Antibody binding to the PABC domain of Arabidopsis polyadenylate-binding protein 5

How does an antibody cover a greasy patch that is ringed with charge? That is the problem posed by the PABC domain of polyadenylate-binding protein 5 from Arabidopsis thaliana. Its helices offer methionine, leucine and valine for packing, but beside them lie acidic and basic side chains that need either water or a polar partner.

Here is the target: TISKLASDLALASPDKHPRMLGDHLYPLVEQQEPANAAKVTGMLLEMDQAEILHLLESPEALKAKVSEALDVLRRSAD

And here is the starting antibody Fv: VH: EVQLVESGGGLVQPGGSLRLSCAASGFSFSVFIMNWVRQAPGKGLEWVGQINSEYFDYTTHYAESVKGRFTISRDDSKNSLYLQMNSLKTEDTAVYYCARSAVFAHNPFYWGQGTTVTVSS VL: DIVMTQTPLSLSVTPGQPASISCKSSQSLLLRQGENYLNWVLQKPGQSPQRLIYEAFNRDSGVPDRFSGSGSGTDFTLKISRVEAEDVGVYYCMQPYKPITFGQGTKLEIK

The predicted pose of the binder on its target:
């Protein structure tokens, strides 16, 4: 399914890419951080597409990045 | 290529108003927190404020020196950032930069070329 | 807000000699995983600012290795091992947490 996502991204206009990537990230982020899932997903969408696809394939990488995002979020008083 | 192009600067009298625009291209504008940063002549950089992405409900935050007088907005469908400046003071004279911030430190941080606002009688 | 304090505010350096700029933050910039979210920014005459160093130590692409960053927590240093003419400008430390704040700037000139 990551292969299919990559194909779909190549065919879609770039303005659709954040929604497509976010739809795949959100449920995984929510498992780790239900209270801030939308905010953390938004932060992860700042990363390059290749990095995001890596996170979708690696639960350990995703867990580490979500933890970093939460620490940044707490410091930014948002 | 990421580009940020500011416009709308000019000469205005104290107490007046001015609206700055920033046209963005080359990246997914809607995802990023956008900032205004200014630099008075011969002085350092001063953060003016920011507007969050839709994932943070477009909330805004301002430096105390401009709170209540300046309003930041964005239009994601036009890839545009705006700064409405009201009740302008001579100390608001500066070059105003549009900036895309980098939340994760390794992400690139981009600045526009700036637009000049002069507040003078 | 996190206050960033730079010293010195001005440097005049003979070409080929080292330069050192200090930045102190009013709160720790250290994340739990060990990253220090401090950036160094250079504004050359007539140009927009550009980042030199991120996470206290890491040079951005294209930044010469004569630039190095050090420090942790609240105390950080930017060093230029051998100053060259193209290094003139104003150096700022900045922290990228909300709200973004900058040091006062250090103007580097060639003697």
């Amino acid at each position: 399914t990551i292969s299919k996502l990559a194909s779909d991204l190549a065919l879609a206009s770039p303005d659709k890419h954040p929604r497509m990537l976010g739809d795949h990230l959100y449920p995984l982020v929510e498992q780790q951080e239900p209270a801030n899932a939308a905010k953390v997903t938004g932060m992860l969408l700042e990363m390059d597409q290749a990095e995001i696809l890596h996170l979708l394939e690696s639960p350990e990488a995703l867990k580490a990045k979500v933890s970093e995002a939460l620490d940044v979020l707490r410091r930014s008083a948002d | 290529e990421v580009q940020l192009v500011e416009s709308g600067g000019g000469l205005v009298q104290p107490g007046g108003s001015l609206r700055l625009s920033c046209a963005a291209s080359g990246f997914s504008f809607s995802v990023f927190i956008m900032n205004w940063v200014r630099q008075a002549p011969g002085k350092g950089l001063e953060w003016v404020g920011q507007i969050n992405s839709e994932y943070f409900d477009y909330t805004t935050h301002y430096a105390e020196s401009v709170k209540g007088r300046f309003t930041i907005s964005r239009d994601d469908s036009k890839n545009s950032l705006y700064l409405q400046m009201n009740s302008l003071k001579t100390e608001d004279t500066a070059v105003y930069y549009c900036a895309r911030s980098a939340v994760f430190a390794h992400n690139p941080f981009y600045w526009g070329q700036g637009t000049t606002v002069t507040v003078s009688s | 807000d996190i206050v960033m304090t730079q010293t010195p505010l001005s440097l005049s350096v003979t070409p080929g000699q080292p330069a050192s700029i200090s930045c102190k933050s009013s709160q720790s910039l250290l994340l739990r995983q060990g990253e220090n979210y401090l950036n160094w920014v250079l504004q050359k005459p007539g140009q927009s600012p550009q980042r030199l160093i991120y996470e206290a130590f890491n040079r951005d692409s294209g930044v010469p290795d004569r630039f190095s960053g050090s420090g942790s927590g609240t105390d950080f240093t930017l060093k230029i091992s051998r100053v060259e003419a193209e290094d003139v400008g104003v150096y700022y430390c900045m922290q990228p947490y909300k709200p973004i704040t900058f040091g006062q700037g250090t103007k580097l000139e060639i003697k």

Numbering is sequential along each chain shown. Antibody residues are labelled heavy or light, and unlabelled residues belong to the target. Every structure we discuss, and every gain, loss or tie, comes from computation rather than measurement. Each variant is built on the best design so far, which we call the reference, and is compared with it.

1. We begin with heavy Phe56Glu and light Leu30Gln. The phenylalanine, in CDR-H2, lies against Lys39, Met43 and Leu73, while the leucine, in CDR-L1, makes a backbone hydrogen bond to Arg75. Predicted binding is unchanged, and the start remains our reference. The glutamate reaches only Lys39, and the glutamine keeps the backbone bond, which needs no particular side chain. New contacts elsewhere may offset the lost packing.

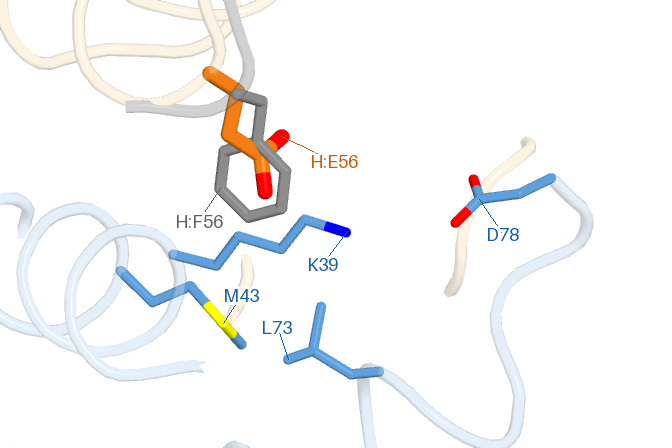
Heavy Phe56Glu beside Lys39, Met43 and Leu73, with the old side chain gray, the new one orange and target residues blue. Throughout, dashed lines are the polar contacts of just the one model drawn; the text goes by what most predictions agree on, which may be fewer bonds.

2. Next come heavy His106Ser and light Glu35Lys. The CDR-H3 histidine hydrogen-bonds to Glu51, and the CDR-L1 glutamate sits near another acid, Glu68. The pair leaves predicted binding about where it was, so neither swap is kept. The lysine forms a salt bridge with Glu68, though it also approaches Lys65, and the serine loses the bond to Glu51. A gain and a loss plausibly cancel.

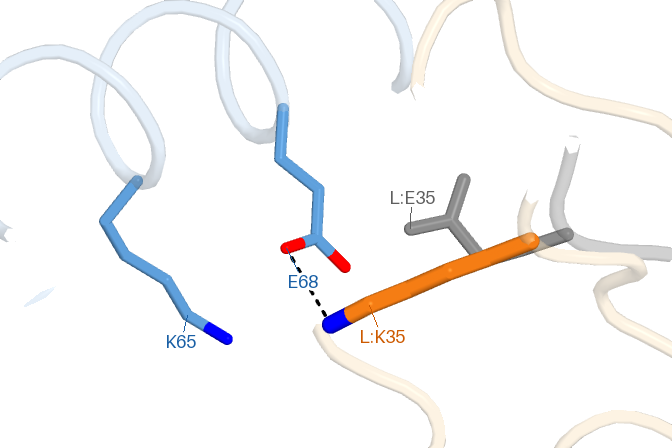
Light Glu35Lys with Lys65 and Glu68.

3. Now light Glu35Lys is combined with light Arg32Ser and heavy Asn52Lys. The arginine holds Asp71 through its backbone but lies near the like-charged Arg74; the CDR-H2 asparagine only grazes Asp78. Predicted binding is improved, and all three swaps enter the reference. Light Lys35 again pairs with Glu68, while light Ser32 keeps the backbone bond and adds a side-chain hydrogen bond to Asp71. Heavy Lys52 has no steady partner in this model. Better charge matching along CDR-L1 is a likely reason, although no swap is tested alone.

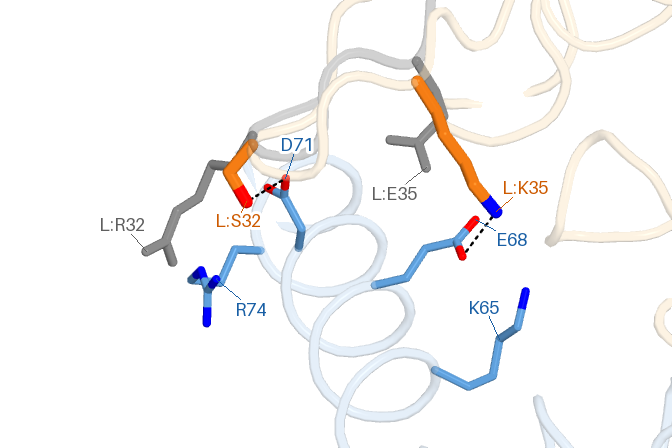
Light Arg32Ser and light Glu35Lys among Lys65, Glu68, Asp71 and Arg74.

4. This variant carries heavy Ser28Val, heavy Val31Phe and light Lys98Asn. In CDR-H1, the serine touches Pro18 and the valine both Pro18 and Leu45; the CDR-L3 lysine contacts Arg75, Ser76 and Asp78. The set is predicted to destabilize the complex and is dropped. Heavy Val28 adds Asp15, light Asn98 bonds to Ser76 and Ala77, and heavy Phe31 touches just what valine did. The ring may be too bulky, but the contacts give no clear cause.

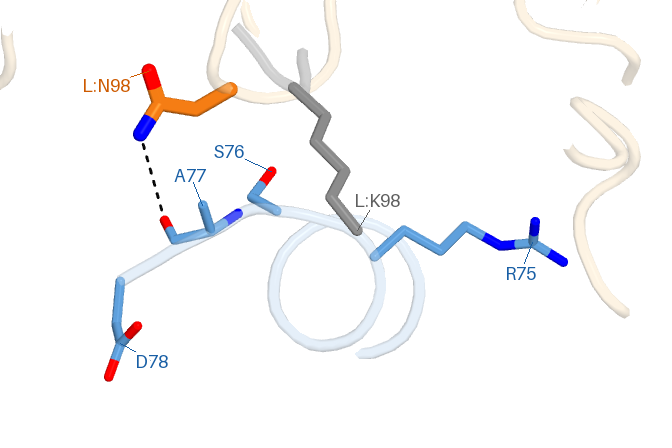
Light Lys98Asn alongside Arg75, Ser76, Ala77 and Asp78.

5. Consider heavy Tyr55His with light Gln33Pro. The CDR-H2 tyrosine covers Ala38, Gly42 and Leu45, and the CDR-L1 glutamine rests on Glu68. Predicted binding is reduced, so the reference stands. Histidine trades Leu45 for Thr41, proline makes no lasting contact, and heavy His106 lets go of Glu51. Either the smaller, more polar ring or proline's restriction of the loop could be responsible.

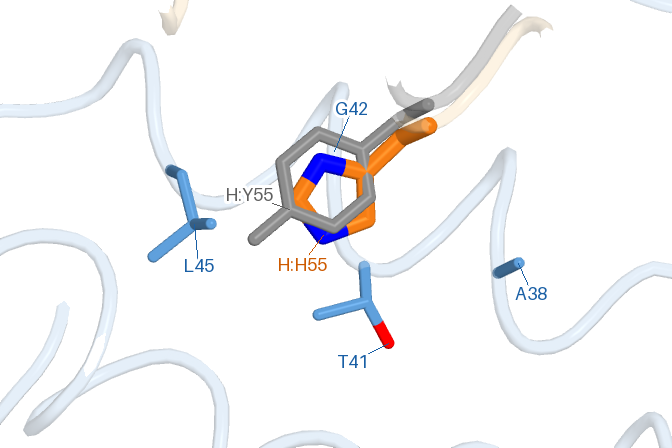
Heavy Tyr55His against Ala38, Thr41, Gly42 and Leu45.

6. We turn to heavy Val103His and light Tyr37Phe. The CDR-H3 valine touches Met43 and Val72, with a backbone bond to Glu46. The CDR-L1 tyrosine hydrogen-bonds to Glu68 and leans on Val72. Together the swaps are predicted to stabilize the complex, and both are carried forward. Histidine retains Met43 and the backbone bond while adding a side-chain hydrogen bond to Glu46, and the backbone of heavy Phe104 now bonds there too. Light Phe37 keeps only Val72. Fuller engagement of Glu46 may outweigh the loss of the bond to Glu68 and of that between heavy His106 and Glu51.

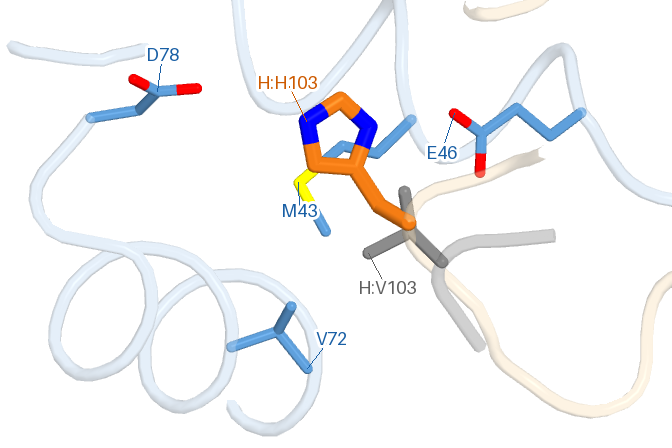
Heavy Val103His with Met43, Glu46 and Val72.

7. Light Phe57Ser in CDR-L2 and light Pro96Thr in CDR-L3 replace residues with no consistent hold on the target. The predicted effect is neutral, and we keep the reference. Threonine gains a backbone bond to Arg75, but CDR-L1 loses backbone bonds to Arg75 and Asp71, and the new serine stays out of contact. This looks like a redistribution of contacts.

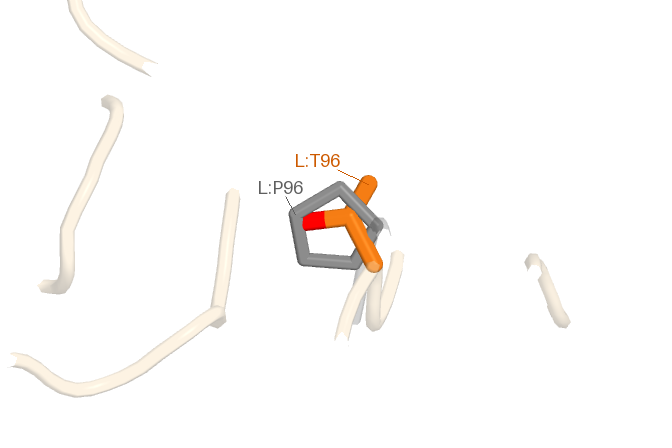
Light Pro96Thr, with no target residue near enough to draw.

8. Take heavy Ser28Met and light Leu31Lys. The serine now only brushes Pro14 and Pro18, whereas the CDR-L1 leucine lies on Asp71 and Arg75. Predicted binding is essentially unchanged, and neither is retained. Methionine settles against His17 and Pro18, while lysine hardly reaches Arg75. Packing gained at one edge may balance packing lost at the other.

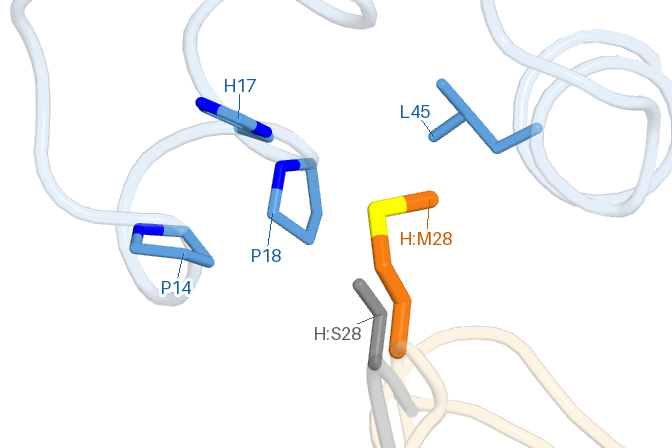
Heavy Ser28Met near Pro14, His17 and Pro18.

9. Heavy Phe56Gln and light Tyr97Gly each replace an aromatic ring. The first ring contacts Lys39, Met43 and Leu73, and the second, in CDR-L3, Arg75 and Ser76. We see slightly reduced predicted binding and set the pair aside. Glutamine holds only Lys39, bonding to its backbone, and glycine leaves little contact. Since glutamate at heavy 56 is tolerated in variant 1, the missing tyrosine is the likelier cost.

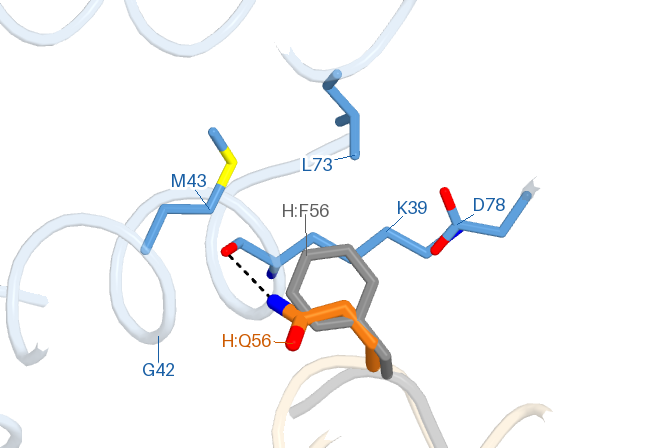
Heavy Phe56Gln with Lys39, Met43 and Leu73.

10. Here we have heavy Val31Trp and heavy Phe104Leu. The valine sits on Pro18 and Leu45, and the CDR-H3 phenylalanine lies among Met43, Leu44, Lys65, Glu68 and Ala69. These swaps are predicted to destabilize the complex and go no further. Leucine touches only Ala69 and Val72 and loses the backbone bond to Glu46, while tryptophan finds no new partner. An underfilled pocket is a reasonable explanation, though bulk at heavy 31 may contribute.

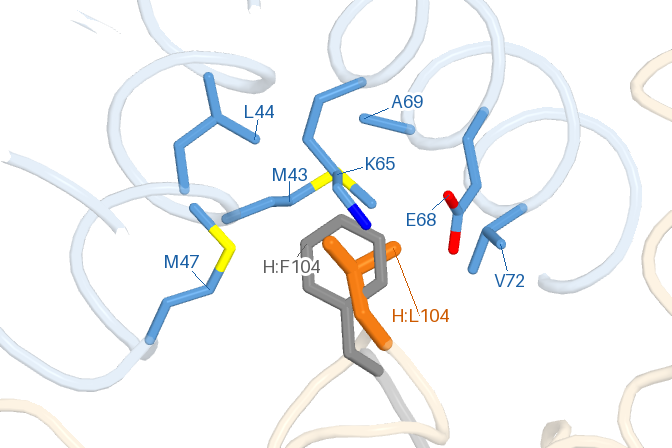
Heavy Phe104Leu amid Met43, Leu44, Lys65, Glu68, Ala69 and Val72.

11. The next pair is heavy Ser28Glu and heavy Tyr55Leu. Recall that the serine skims Pro14 and Pro18, and the tyrosine spans Ala38, Gly42 and Leu45. Predicted binding is reduced, leaving the reference in place. Glutamate meets Pro14, leucine contacts Thr41 and Gly42, and neighbouring heavy Phe56 slips off Leu73. A branched leucine may fit this helix face poorly, but the added charge could also matter.

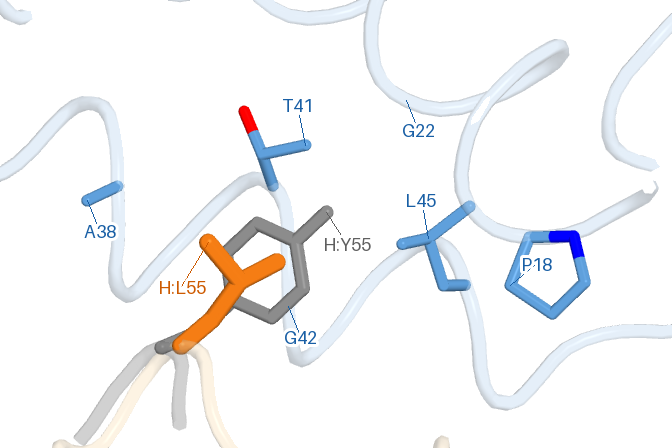
Heavy Tyr55Leu beside Ala38, Thr41, Gly42 and Leu45.

12. Now we combine heavy Val31Ile, heavy Lys52Asn and heavy His103Tyr. The valine touches Pro18 and Leu45, the lysine by now forms a salt bridge with Asp78, and the histidine engages Met43 and Glu46. The prediction is a tie, so none is adopted. Isoleucine packs as valine does, and asparagine gives up the salt bridge. Tyrosine loses the side-chain bond to Glu46 but reaches Val72 and Ser76 and hydrogen-bonds to Asp78, which may compensate.

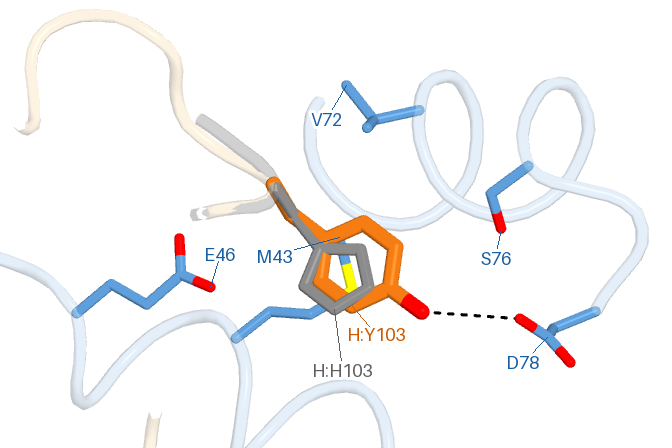
Heavy His103Tyr with Met43, Glu46, Val72, Ser76 and Asp78.

13. On the other chain, we look at light Leu31Gln, light Gln33Glu and light Lys98Asn. The leucine contacts Asp71 and Arg75, the glutamine Glu68, and the lysine Ser76. Predicted binding holds level, and the reference stays. The new glutamine and asparagine make only glancing contact, the glutamate sits by the acidic Glu68 and Asp71, and CDR-L1 loses hydrogen bonds. The contacts do not explain why this costs so little.

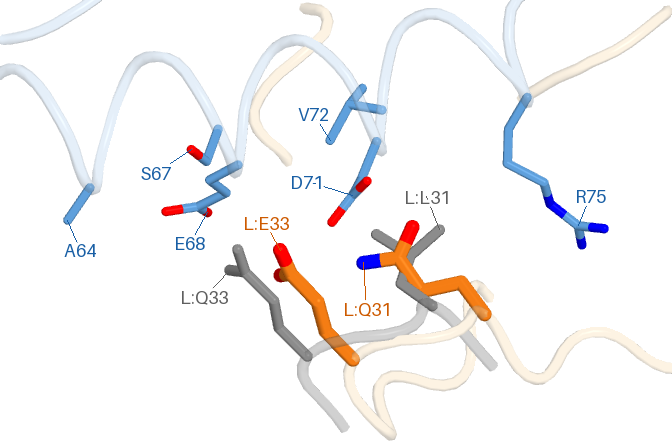
Light Gln33Glu and light Leu31Gln near Glu68, Asp71, Val72 and Arg75.

14. Heavy Phe32Tyr alters a CDR-H1 ring resting on Glu46, and light Leu31Gly removes the side chain lying on Asp71 and Arg75. Predicted binding is unchanged, and we keep neither. Tyrosine adds a hydrogen bond to the Glu46 backbone, while glycine scarcely meets the target. With variants 8 and 13, this suggests that the packing of light Leu31 is dispensable.

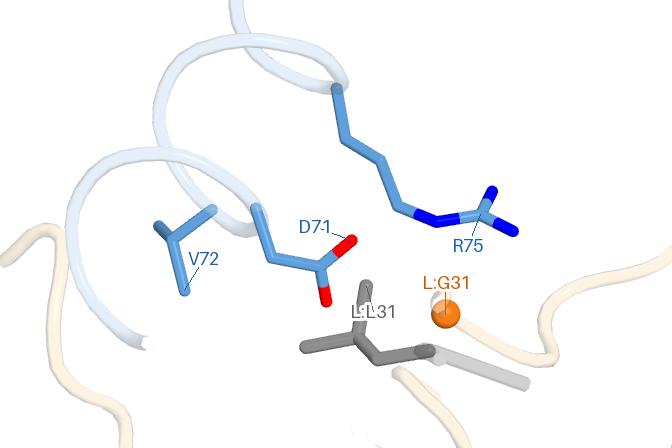
Light Leu31Gly opposite Asp71, Val72 and Arg75.

15. We come to heavy Asn107Val and light Gln33Ser. The CDR-H3 asparagine just grazes Glu46, and the glutamine lies against Glu68. Predicted binding is slightly improved, making this the new reference. Valine nestles against Glu46 and Met47, and serine maintains the Glu68 contact. Heavy Phe104 and heavy His106 also close in on Met47, so better burial of that methionine may account for the small gain.

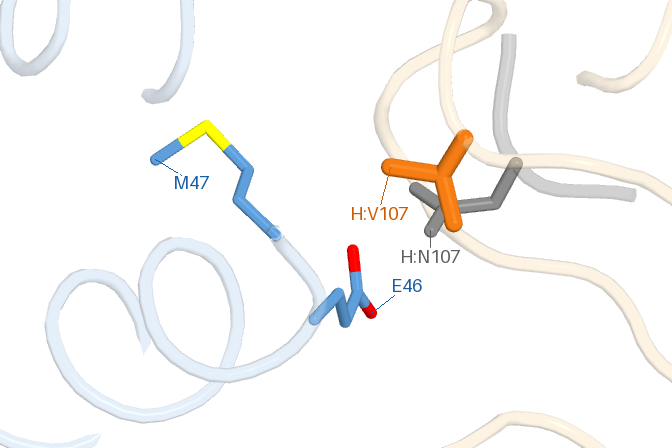
Heavy Asn107Val with Glu46 and Met47.

16. Next are heavy Tyr55Met and heavy His106Trp. In this reference the tyrosine covers Gly42 and Leu45, and the histidine touches Met47 and bonds to Glu51. The complex is predicted to be about as stable as before, so the reference remains. Methionine lies along Ala38, Thr41 and Gly42, while tryptophan keeps Met47 and bonds to Glu68 instead. A flexible side chain may suit heavy 55 better than histidine or leucine, or the tryptophan may mask a loss.

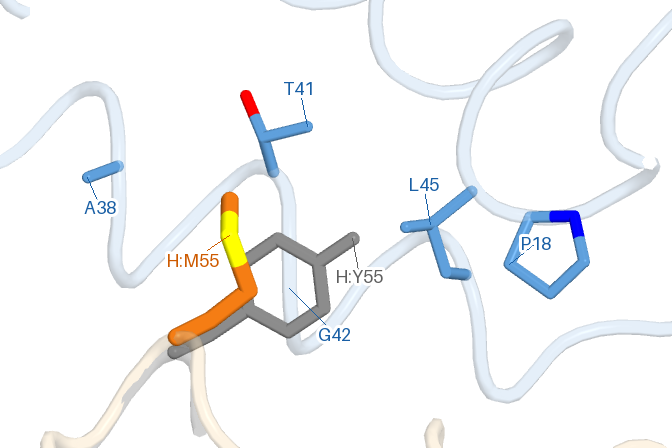
Heavy Tyr55Met alongside Ala38, Thr41, Gly42 and Leu45.

17. This variant joins heavy Phe56Tyr, light Lys35Asn and light Lys98Tyr. The phenylalanine contacts Lys39, Met43 and Leu73, light Lys35 pairs with Glu68, and light Lys98 touches Ser76. No real shift in predicted binding follows, and nothing is carried forward. Heavy Tyr56 trades Met43 for Asp78 and bonds to the Lys39 backbone, and light Tyr98 rests on Ala77. Light Asn35 hydrogen-bonds to Glu68, hinting that a neutral donor can stand in for the salt bridge.

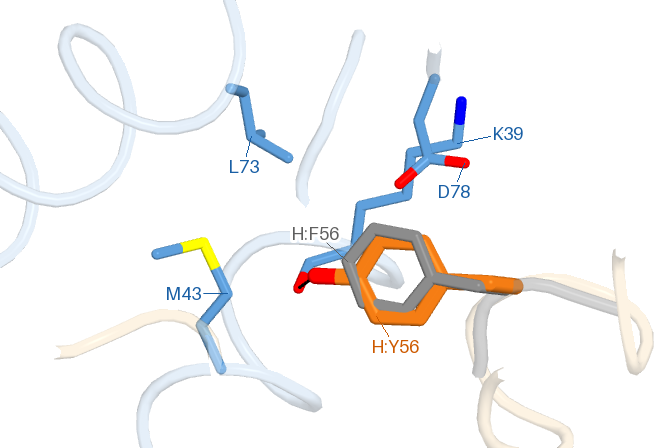
Heavy Phe56Tyr among Lys39, Met43, Leu73 and Asp78.

18. Light Leu29His and light Lys98His replace a CDR-L1 leucine that brushes Arg75 and the lysine on Ser76. Predicted binding is unchanged, as is our reference. Light His29 stays at the margin, and light His98 keeps Ser76 while adding a bond between its backbone and that of Ala77. Such a bond near the target's end probably competes with water and adds little.

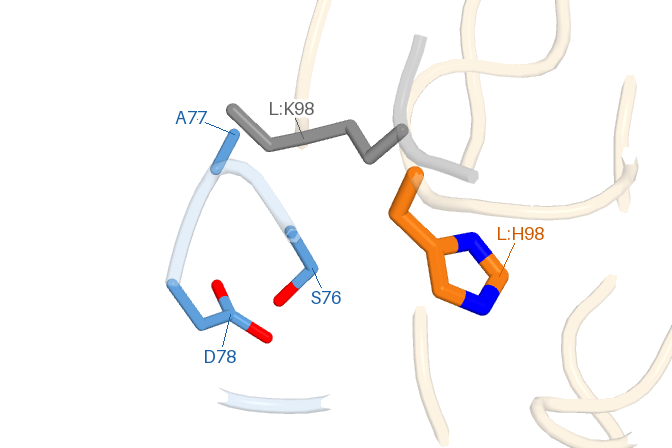
Light Lys98His beside Ser76, Ala77 and Asp78.

The best design overall is variant 15: VH: EVQLVESGGGLVQPGGSLRLSCAASGFSFSVFIMNWVRQAPGKGLEWVGQIKSEYFDYTTHYAESVKGRFTISRDDSKNSLYLQMNSLKTEDTAVYYCARSAHFAHVPFYWGQGTTVTVSS VL: DIVMTQTPLSLSVTPGQPASISCKSSQSLLLSSGKNFLNWVLQKPGQSPQRLIYEAFNRDSGVPDRFSGSGSGTDFTLKISRVEAEDVGVYYCMQPYKPITFGQGTKLEIK

It carries heavy Asn52Lys, Val103His and Asn107Val, together with light Arg32Ser, Gln33Ser, Glu35Lys and Tyr37Phe. Its predicted binding is greatly improved over the start, and its interface is modelled with confidence.

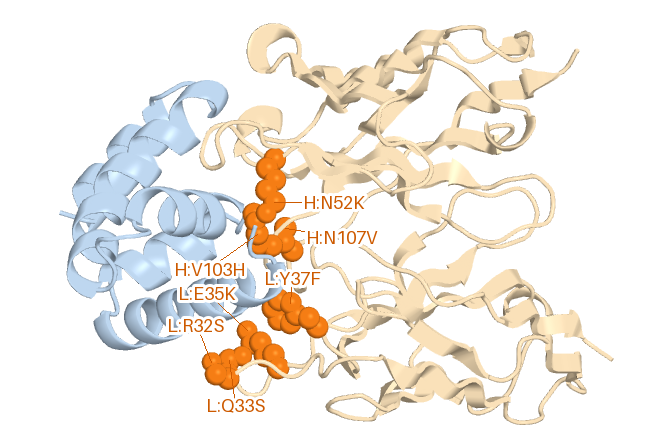
The whole final complex, with the target pale blue, the antibody pale orange and side chains that differ from the start as orange spheres.

So what does this target want? Because the swaps come in groups, the answers for single positions are inferences. At the centre, the predictions favor a CDR-H3 that covers the methionines and satisfies Glu46: phenylalanine at heavy 104, a hydrogen-bonding ring such as histidine or tyrosine at heavy 103 and, more modestly, a small hydrophobe at heavy 107. Around that core, they favor valine or isoleucine at heavy 31, tyrosine or perhaps methionine at heavy 55, and aromatic rings at light 37 and light 97 over Val72 and Arg75.

Along the charged rim, the predictions favor a small polar residue at light 32 for Asp71, and lysine or a neutral donor at light 35 for Glu68. Heavy 56, light 31 and light 98 touch the target but accept varied side chains. The predictions argue against pairing like charges at light 32 and 35 with Arg74 and Glu68, shrinking heavy Phe104 or light Tyr97, and placing large aromatics at heavy 31, histidine or leucine at heavy 55, or proline at light 33.